Tuning a nanobody against a Hymenobacter T9SS sorting domain protein

The target was a T9SS type A sorting domain-containing protein from Hymenobacter sp. J193, possibly just one domain of it: MNNFGILDLSGIPLAVEPDSRTPSTSMQLWPNPAQRVVQVAGLPAGQPLQFYDALGRLALTLPAPRGSAQVQLPPSLKPGVYIVRCGPATRRLVVE

The starting binder was this nanobody, numbered sequentially along its chain: QVQLVESGGGLVQAGGTLKLSCAASGSISSLFLMAWYRQAPGKQRELVASILFDDFTNYADSVKGRFTISKDNAENTLYLRMNSLKPEDTAVYYCKAARFGESDVAAYWGQGTQVTVSS

Here is the predicted structure of the unmutated complex.
């Protein structure tokens, strides 16, 4: 289980945050906020990426990228707050 | 398998404060979103505020600066503190929770609590 600590933009190391209530994953997305491209790492194998809007509605499904990848966000994905799911992993993404 | 029970509604004068509670029970460890919605007579149900699994919050423009959503993970309770209430805030307020199922999202709703703001 990866934890992010307090992220200080001046150079804090990777994931240190404790998260005792979510599935044990190391999925990461950056930049956040993102515009048209998001880097992804630590993805569960063989699972699609699913983007849910702030109302919990599925807005986008992308095929499972292998390992670490650069993901293009289609223009049809409107700016807003999304919950990105890949198998048991969940992260918030802000799209601008 | 998620049960939501709202409380804390009532009658309040304009300018007043109320705090709504929503107690959650059941299979709640996988909830990724909780929210307050409201529905005034003759209107569509609308989002008031939401809070994500990572405590990120979002508010409708009409309530920003007046309402605060929060949760207590130890008590499994969602709150809405409503300050500076206006007659247009009069509505039934509903608690919503969402969790992932195998291929979709399961949404759960409470029965609602009436808030009435008199002028």

The site comprised the target's strand residues Y52, V81, I83, R85, T90, R91, R92 and V94, plus a loop from D53 to G56. At the start, the binder's CDR1 met I83, CDR2 covered V81, I83 and T90 to R92, and CDR3 reached Y52, L55 and R85. The binder's framework also leaned on L55.

All structures and binding effects here were computed by a predictive model, and none was measured. Each candidate was compared with the baseline, meaning the best design up to that point.

1. Changing F to Q at position 100 in CDR3 gave poorer predicted binding. The binder's F100 had rested against the target's Y52 and R85, and with glutamine the model could not place the binder reliably. An aromatic ring can lie against both a tyrosine and the flat end of an arginine, and a flexible, polar amide was probably a poor substitute.

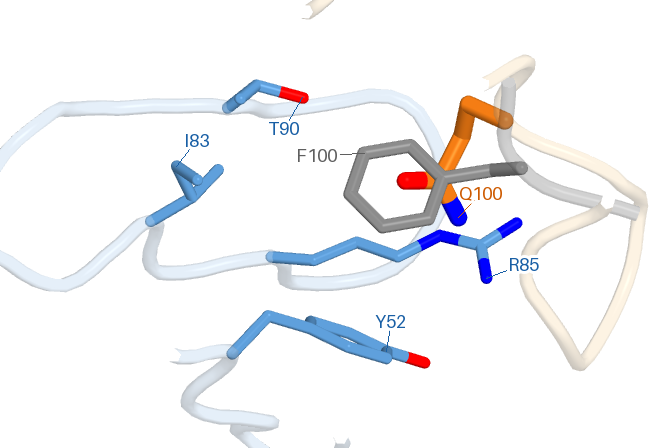
F to Q at position 100, overlaid on the earlier pose near target Y52, I83, R85 and T90, with the old side chain gray, the new one orange and target residues blue. The close-ups each come from a single predicted structure, whose polar contacts are dashed; the text goes by what most predictions agree on, which may be fewer bonds.

2. With L to I at position 52 in CDR2, the modelled grip on the target loosened. The leucine had sat against the target's I83 and R92, while the isoleucine candidate had no dependable pose. The two residues are equally large and similarly greasy, but isoleucine branches closer to the backbone, so shape seemed to matter here.

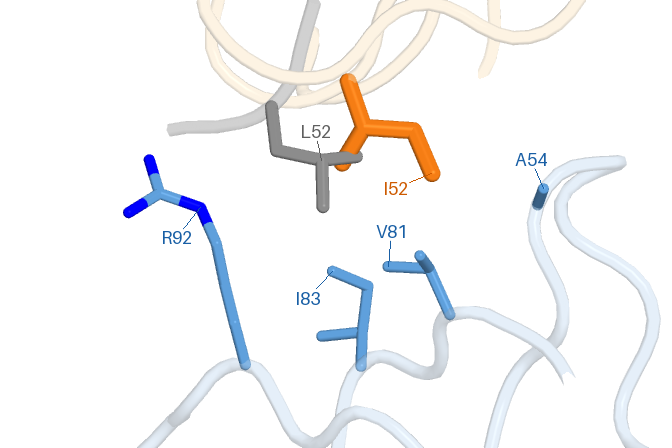
L to I at position 52, with target A54, V81, I83 and R92.

3. The next candidate combined F to Y at position 32 in CDR1 with G to S at position 101 in CDR3, and its predicted binding was judged worse. The binder's F32 had touched the target's I83, and the backbone of G101 had hydrogen-bonded to the target's R85. No trustworthy pose emerged. Each mutation added a hydroxyl near the interface, but their effects could not be separated.

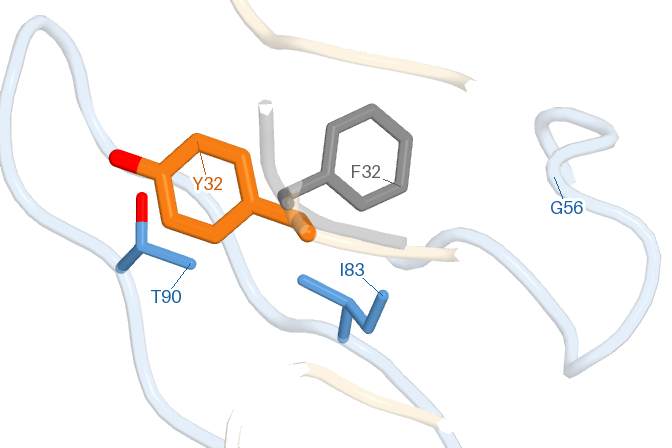
F to Y at position 32, with target G56, I83 and T90.

4. With F to Y at position 56 in CDR2 and A to N at position 98 in CDR3, the interface was predicted to bind better. The binder's Y56 kept the phenylalanine's contacts with the target's V81 and R92. N98 grazed the target's L55 and G56, where alanine had made no consistent contact, and the binder's L33 now settled against L55. Fuller coverage of that loop may have helped, though neither mutation could be credited alone. This pair became part of the baseline.

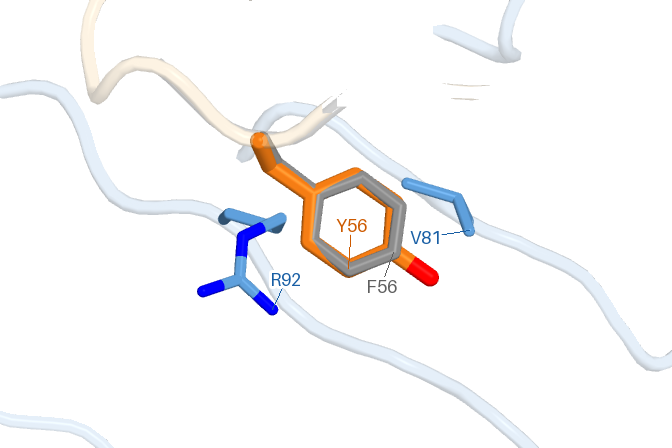
F to Y at position 56 beside target V81 and R92, with the old binder overlaid on the new pose.

5. Swapping F to E at position 53 in CDR2 brought a large loss of predicted affinity. The ring had lain across the target's I83, T90 and R91, and the glutamate candidate found no convincing placement. An acid might look attractive near arginines, but this spot apparently needed a broad nonpolar surface more than a charge.

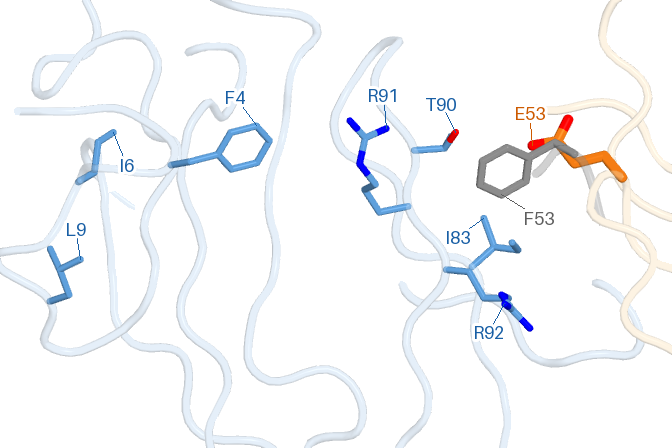
F to E at position 53, with target residues including I83, T90, R91 and R92.

6. Scoring L to Q at position 33 in CDR1 together with E to V at position 102 in CDR3 suggested much poorer binding. The binder's L33 had nestled against the target's L55, while E102 had only brushed the target's R85. The pose became uncertain. Disrupting the leucine pairing was a plausible cause, but so was removing an acid near an arginine.

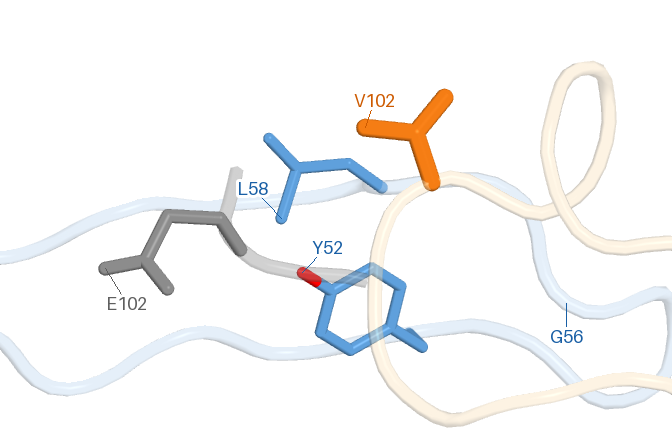
E to V at position 102, overlaid on the earlier pose near target Y52, G56 and L58.

7. After L to P at position 52, the predicted grip loosened sharply. The leucine's fit against the target's I83 and R92 gave way to an unresolved binding mode. Proline has less reach, restricts the backbone and lacks an amide hydrogen, so it may have both spoiled that fit and distorted CDR2.

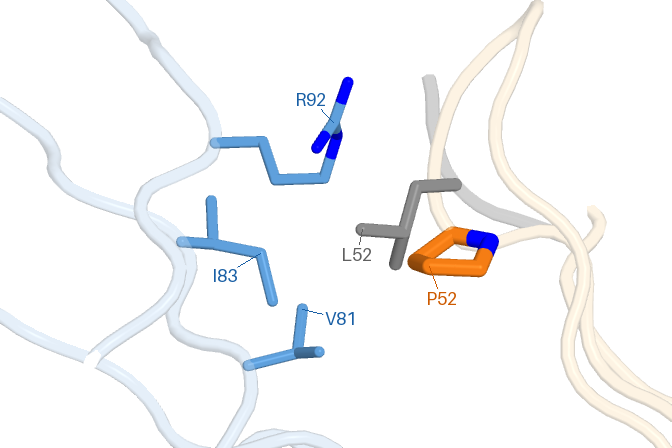
L to P at position 52, overlaid on the earlier pose near target V81, I83 and R92.

8. The candidate with I to F at position 28 in CDR1 was judged far worse than the baseline in predicted binding. The isoleucine had no persistent contact with the target, yet with phenylalanine the model lost confidence in the pose. The contacts did not explain this, though the larger residue might have changed the shape of CDR1.

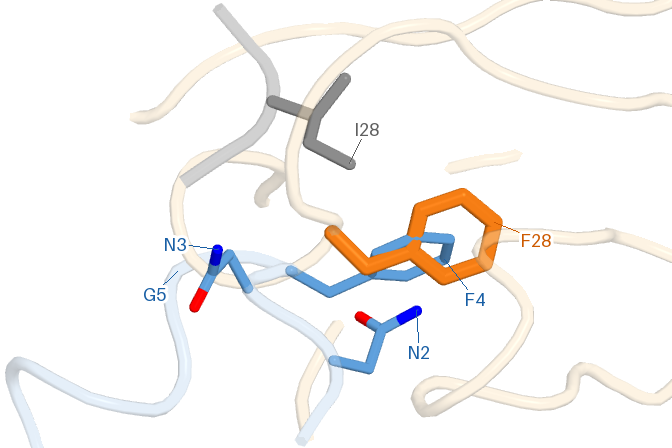
I to F at position 28, overlaid on the earlier pose near target N2, N3, F4 and G5.

9. For D to G at position 54 in CDR2, the computed interface bound much more weakly. The aspartate had lain against the target's R92 and formed a salt bridge with it, and the glycine candidate could not be placed with any certainty. Losing that charge pair was the likeliest reason, perhaps compounded by a floppier loop.

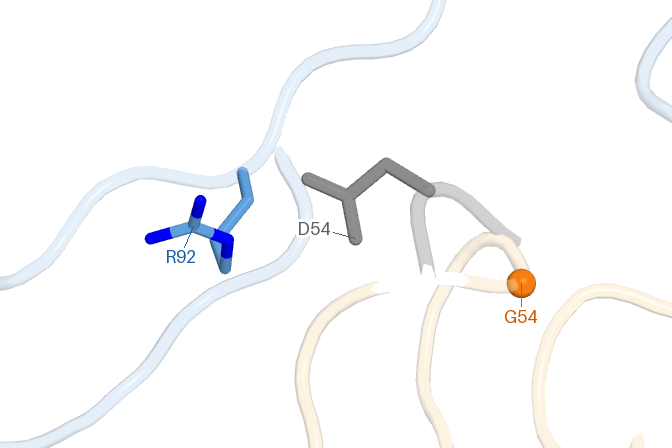
D to G at position 54, overlaid on the earlier pose beside target R92.

10. Changing N to L at position 58 in CDR2 produced a gain in predicted affinity. The asparagine had made no lasting contact, whereas the leucine pressed against the target's V81, and the binder shifted its pose. A nonpolar side chain suits a valine neighbor, so it probably extended the hydrophobic patch next to the binder's Y56. The mutation was carried forward.

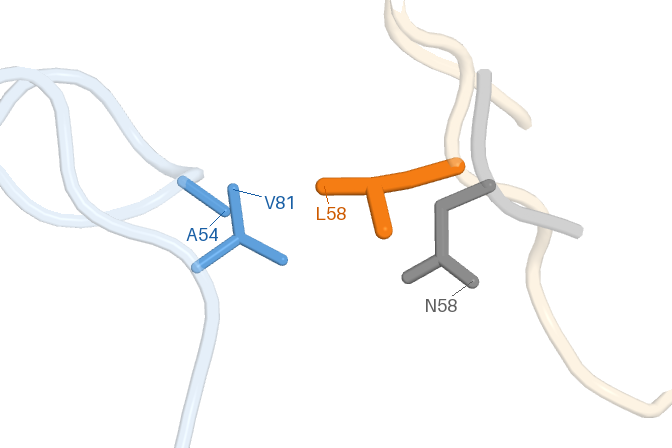
N to L at position 58, with target A54 and V81.

11. Modelling F to L at position 53 with Y to T at position 56 pointed to much poorer binding. The binder's F53 had covered the target's I83, T90 and R91, and its Y56 had covered V81 and R92. With both CDR2 rings replaced by smaller side chains, no reliable pose remained. Lost packing surface was a reasonable explanation, though each mutation's share was unknown.

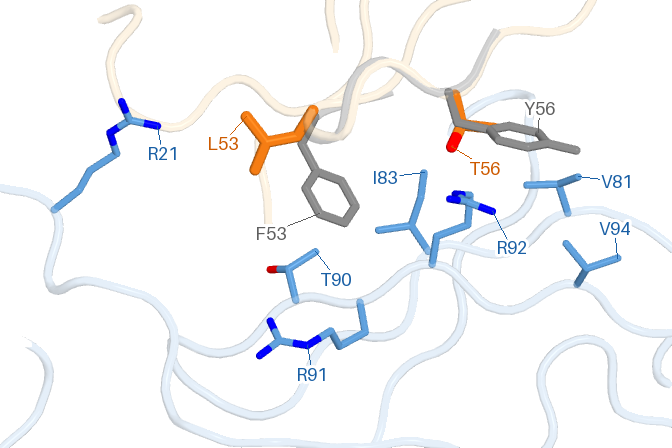
F to L at position 53 and Y to T at position 56, overlaid on the earlier pose near target residues including V81, I83, T90, R91 and R92.

12. With L to W at position 52 and F to Q at position 100, the expected grip slackened greatly. The old residues had engaged the target's I83 and R92, and its Y52 and R85, respectively, and the candidate had no credible pose. Tryptophan may have been too bulky, but the glutamine had already hurt the prediction alone in candidate 1, so the tryptophan's part was unclear.

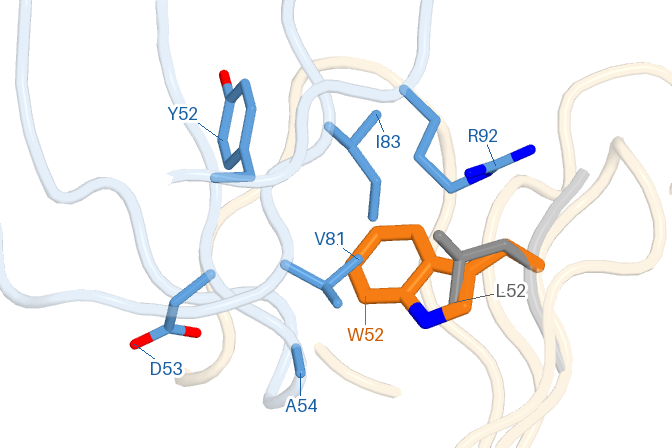
L to W at position 52, overlaid on the earlier pose near target residues including A54, V81, I83 and R92.

13. The candidate with D to G at position 104 in CDR3 was judged better in predicted binding. The aspartate had no regular partner on the target, and the glycine made only glancing contact with the target's Y52 and R85. Those touches hardly explained the gain. Dropping an unused charge or freeing the backbone may have let CDR3 settle more comfortably. The baseline took on this mutation too.

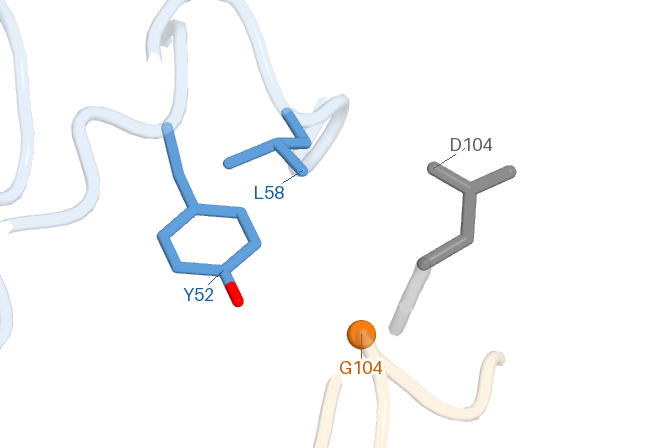
D to G at position 104, with target Y52 and L58.

14. For L to F at position 33, the interface was predicted to bind far worse. The phenylalanine kept the leucine's contact with the target's L55 and also reached the target's A54, so a contact tally would have been misleading. The ring may have crowded a loop that leucine had fitted comfortably.

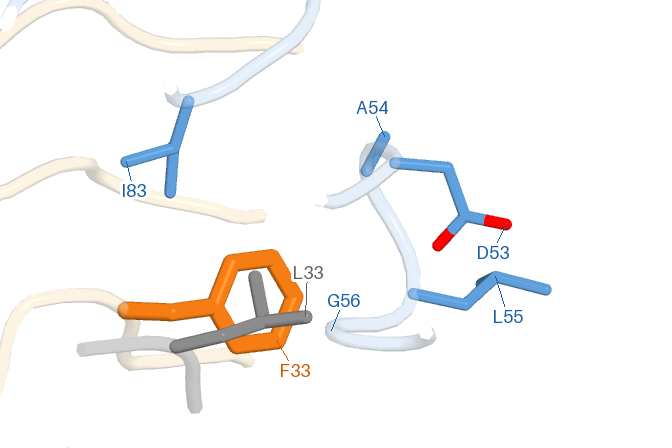
L to F at position 33, with target D53, A54, L55, G56 and I83.

15. Going from L to F at position 52 caused a steep drop in predicted affinity. Leucine had touched the target's I83 and R92, whereas phenylalanine touched A54, V81 and I83. The pose moved, with the binder's L33 picking up the target's A54 and its framework L47 losing L55. The ring seemed to fit only by displacing the binder. Together with the isoleucine and proline results, this suggested a space closely matched to leucine.

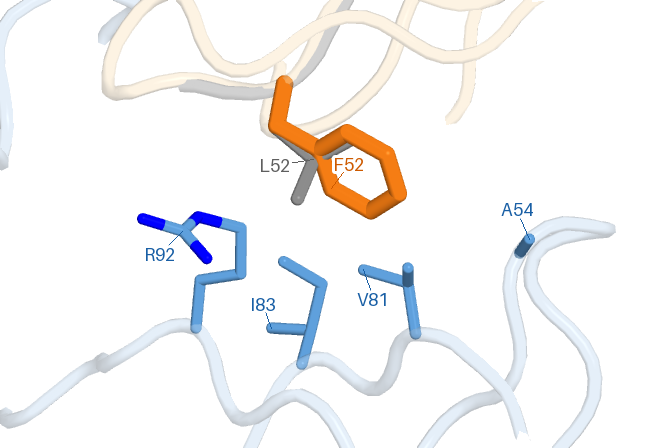
L to F at position 52 near target A54, V81, I83 and R92, with the old binder overlaid on the new pose.

16. Scoring G to Y at position 101 suggested essentially unchanged binding. The glycine's backbone hydrogen bond to the target's R85 disappeared and the tyrosine only skimmed that residue, but the backbone of the binder's E102 now bonded to R85 instead. That handover probably preserved the interaction. With no clear gain, the baseline kept its glycine.

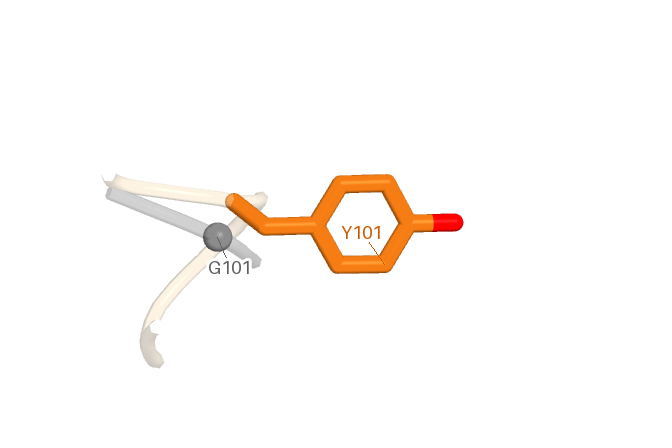
G to Y at position 101, with the old binder overlaid on the new pose and no target residue close enough to be drawn.

17. With F to L at position 32 and F to Y at position 100, the modelled grip became much looser. The binder's L32 kept the target's I83 and added R85, while Y100 kept the target's Y52 and R85 and added I83. However, the binder's L33 moved from the target's L55 to A54, and G101 lost its backbone hydrogen bond to R85. Those losses may have outweighed the new contacts, though neither mutation could be singled out.

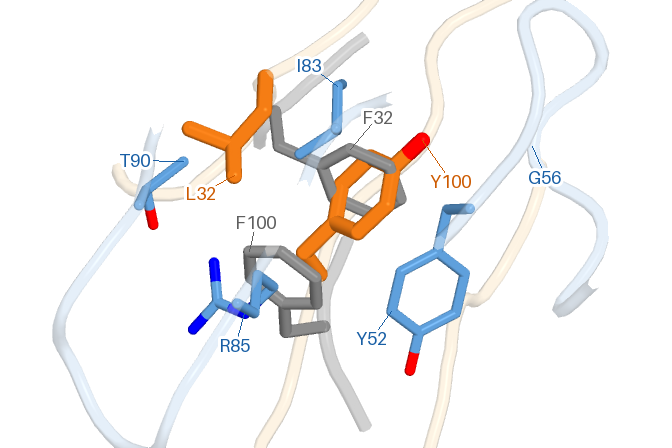
F to L at position 32 and F to Y at position 100, with target Y52, G56, I83, R85 and T90.

The best design overall was candidate 13: QVQLVESGGGLVQAGGTLKLSCAASGSISSLFLMAWYRQAPGKQRELVASILFDDYTLYADSVKGRFTISKDNAENTLYLRMNSLKPEDTAVYYCKANRFGESGVAAYWGQGTQVTVSS

It carried F to Y at position 56, N to L at position 58, A to N at position 98 and D to G at position 104. Its predicted binding was far better than that of the starting nanobody, although the modelled interface was only moderately confident.

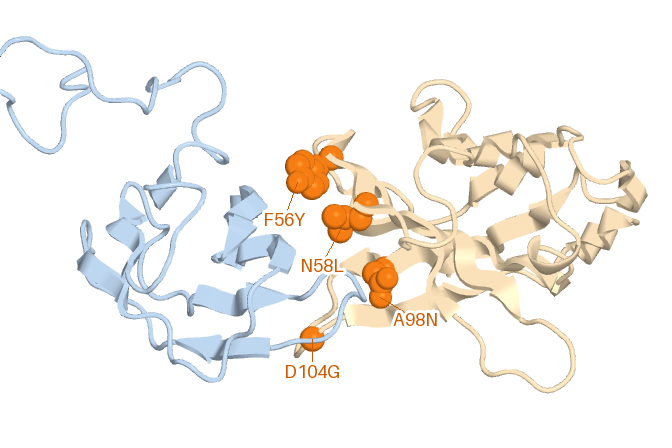
The whole final complex, with the target pale blue, the binder pale orange and side chains that differ from the start as orange spheres.

For this target, the predictions favored well-fitted nonpolar contacts supported by polar links to the arginines. In the binder's CDR2, that meant leucine at 52 against the target's I83 and R92, phenylalanine at 53 over I83, T90 and R91, and aspartate at 54 for the salt bridge to R92. An aromatic ring at 56 and leucine at 58 covered the target's V81.

Elsewhere in the binder, the best model had F32 on the target's I83, and F100 and V105 on its Y52, with F100 also meeting R85. The binder's L33, Y37 and L47 gathered around the target's L55, whose backbone hydrogen-bonded to the binder's K96. The CDR3 backbone bonded to R85, apparently serving equally well from position 101 or 102, and glycine was preferred to aspartate at 104.

The predictions argued against replacing the binder's L52, putting phenylalanine at 28 or 33, trading the rings at 53 or 100 for charged or polar chains, and removing the acid at 54. Extra bulk and extra contacts were no guarantee of improvement, especially when they displaced existing contacts with the target's L55 or R85.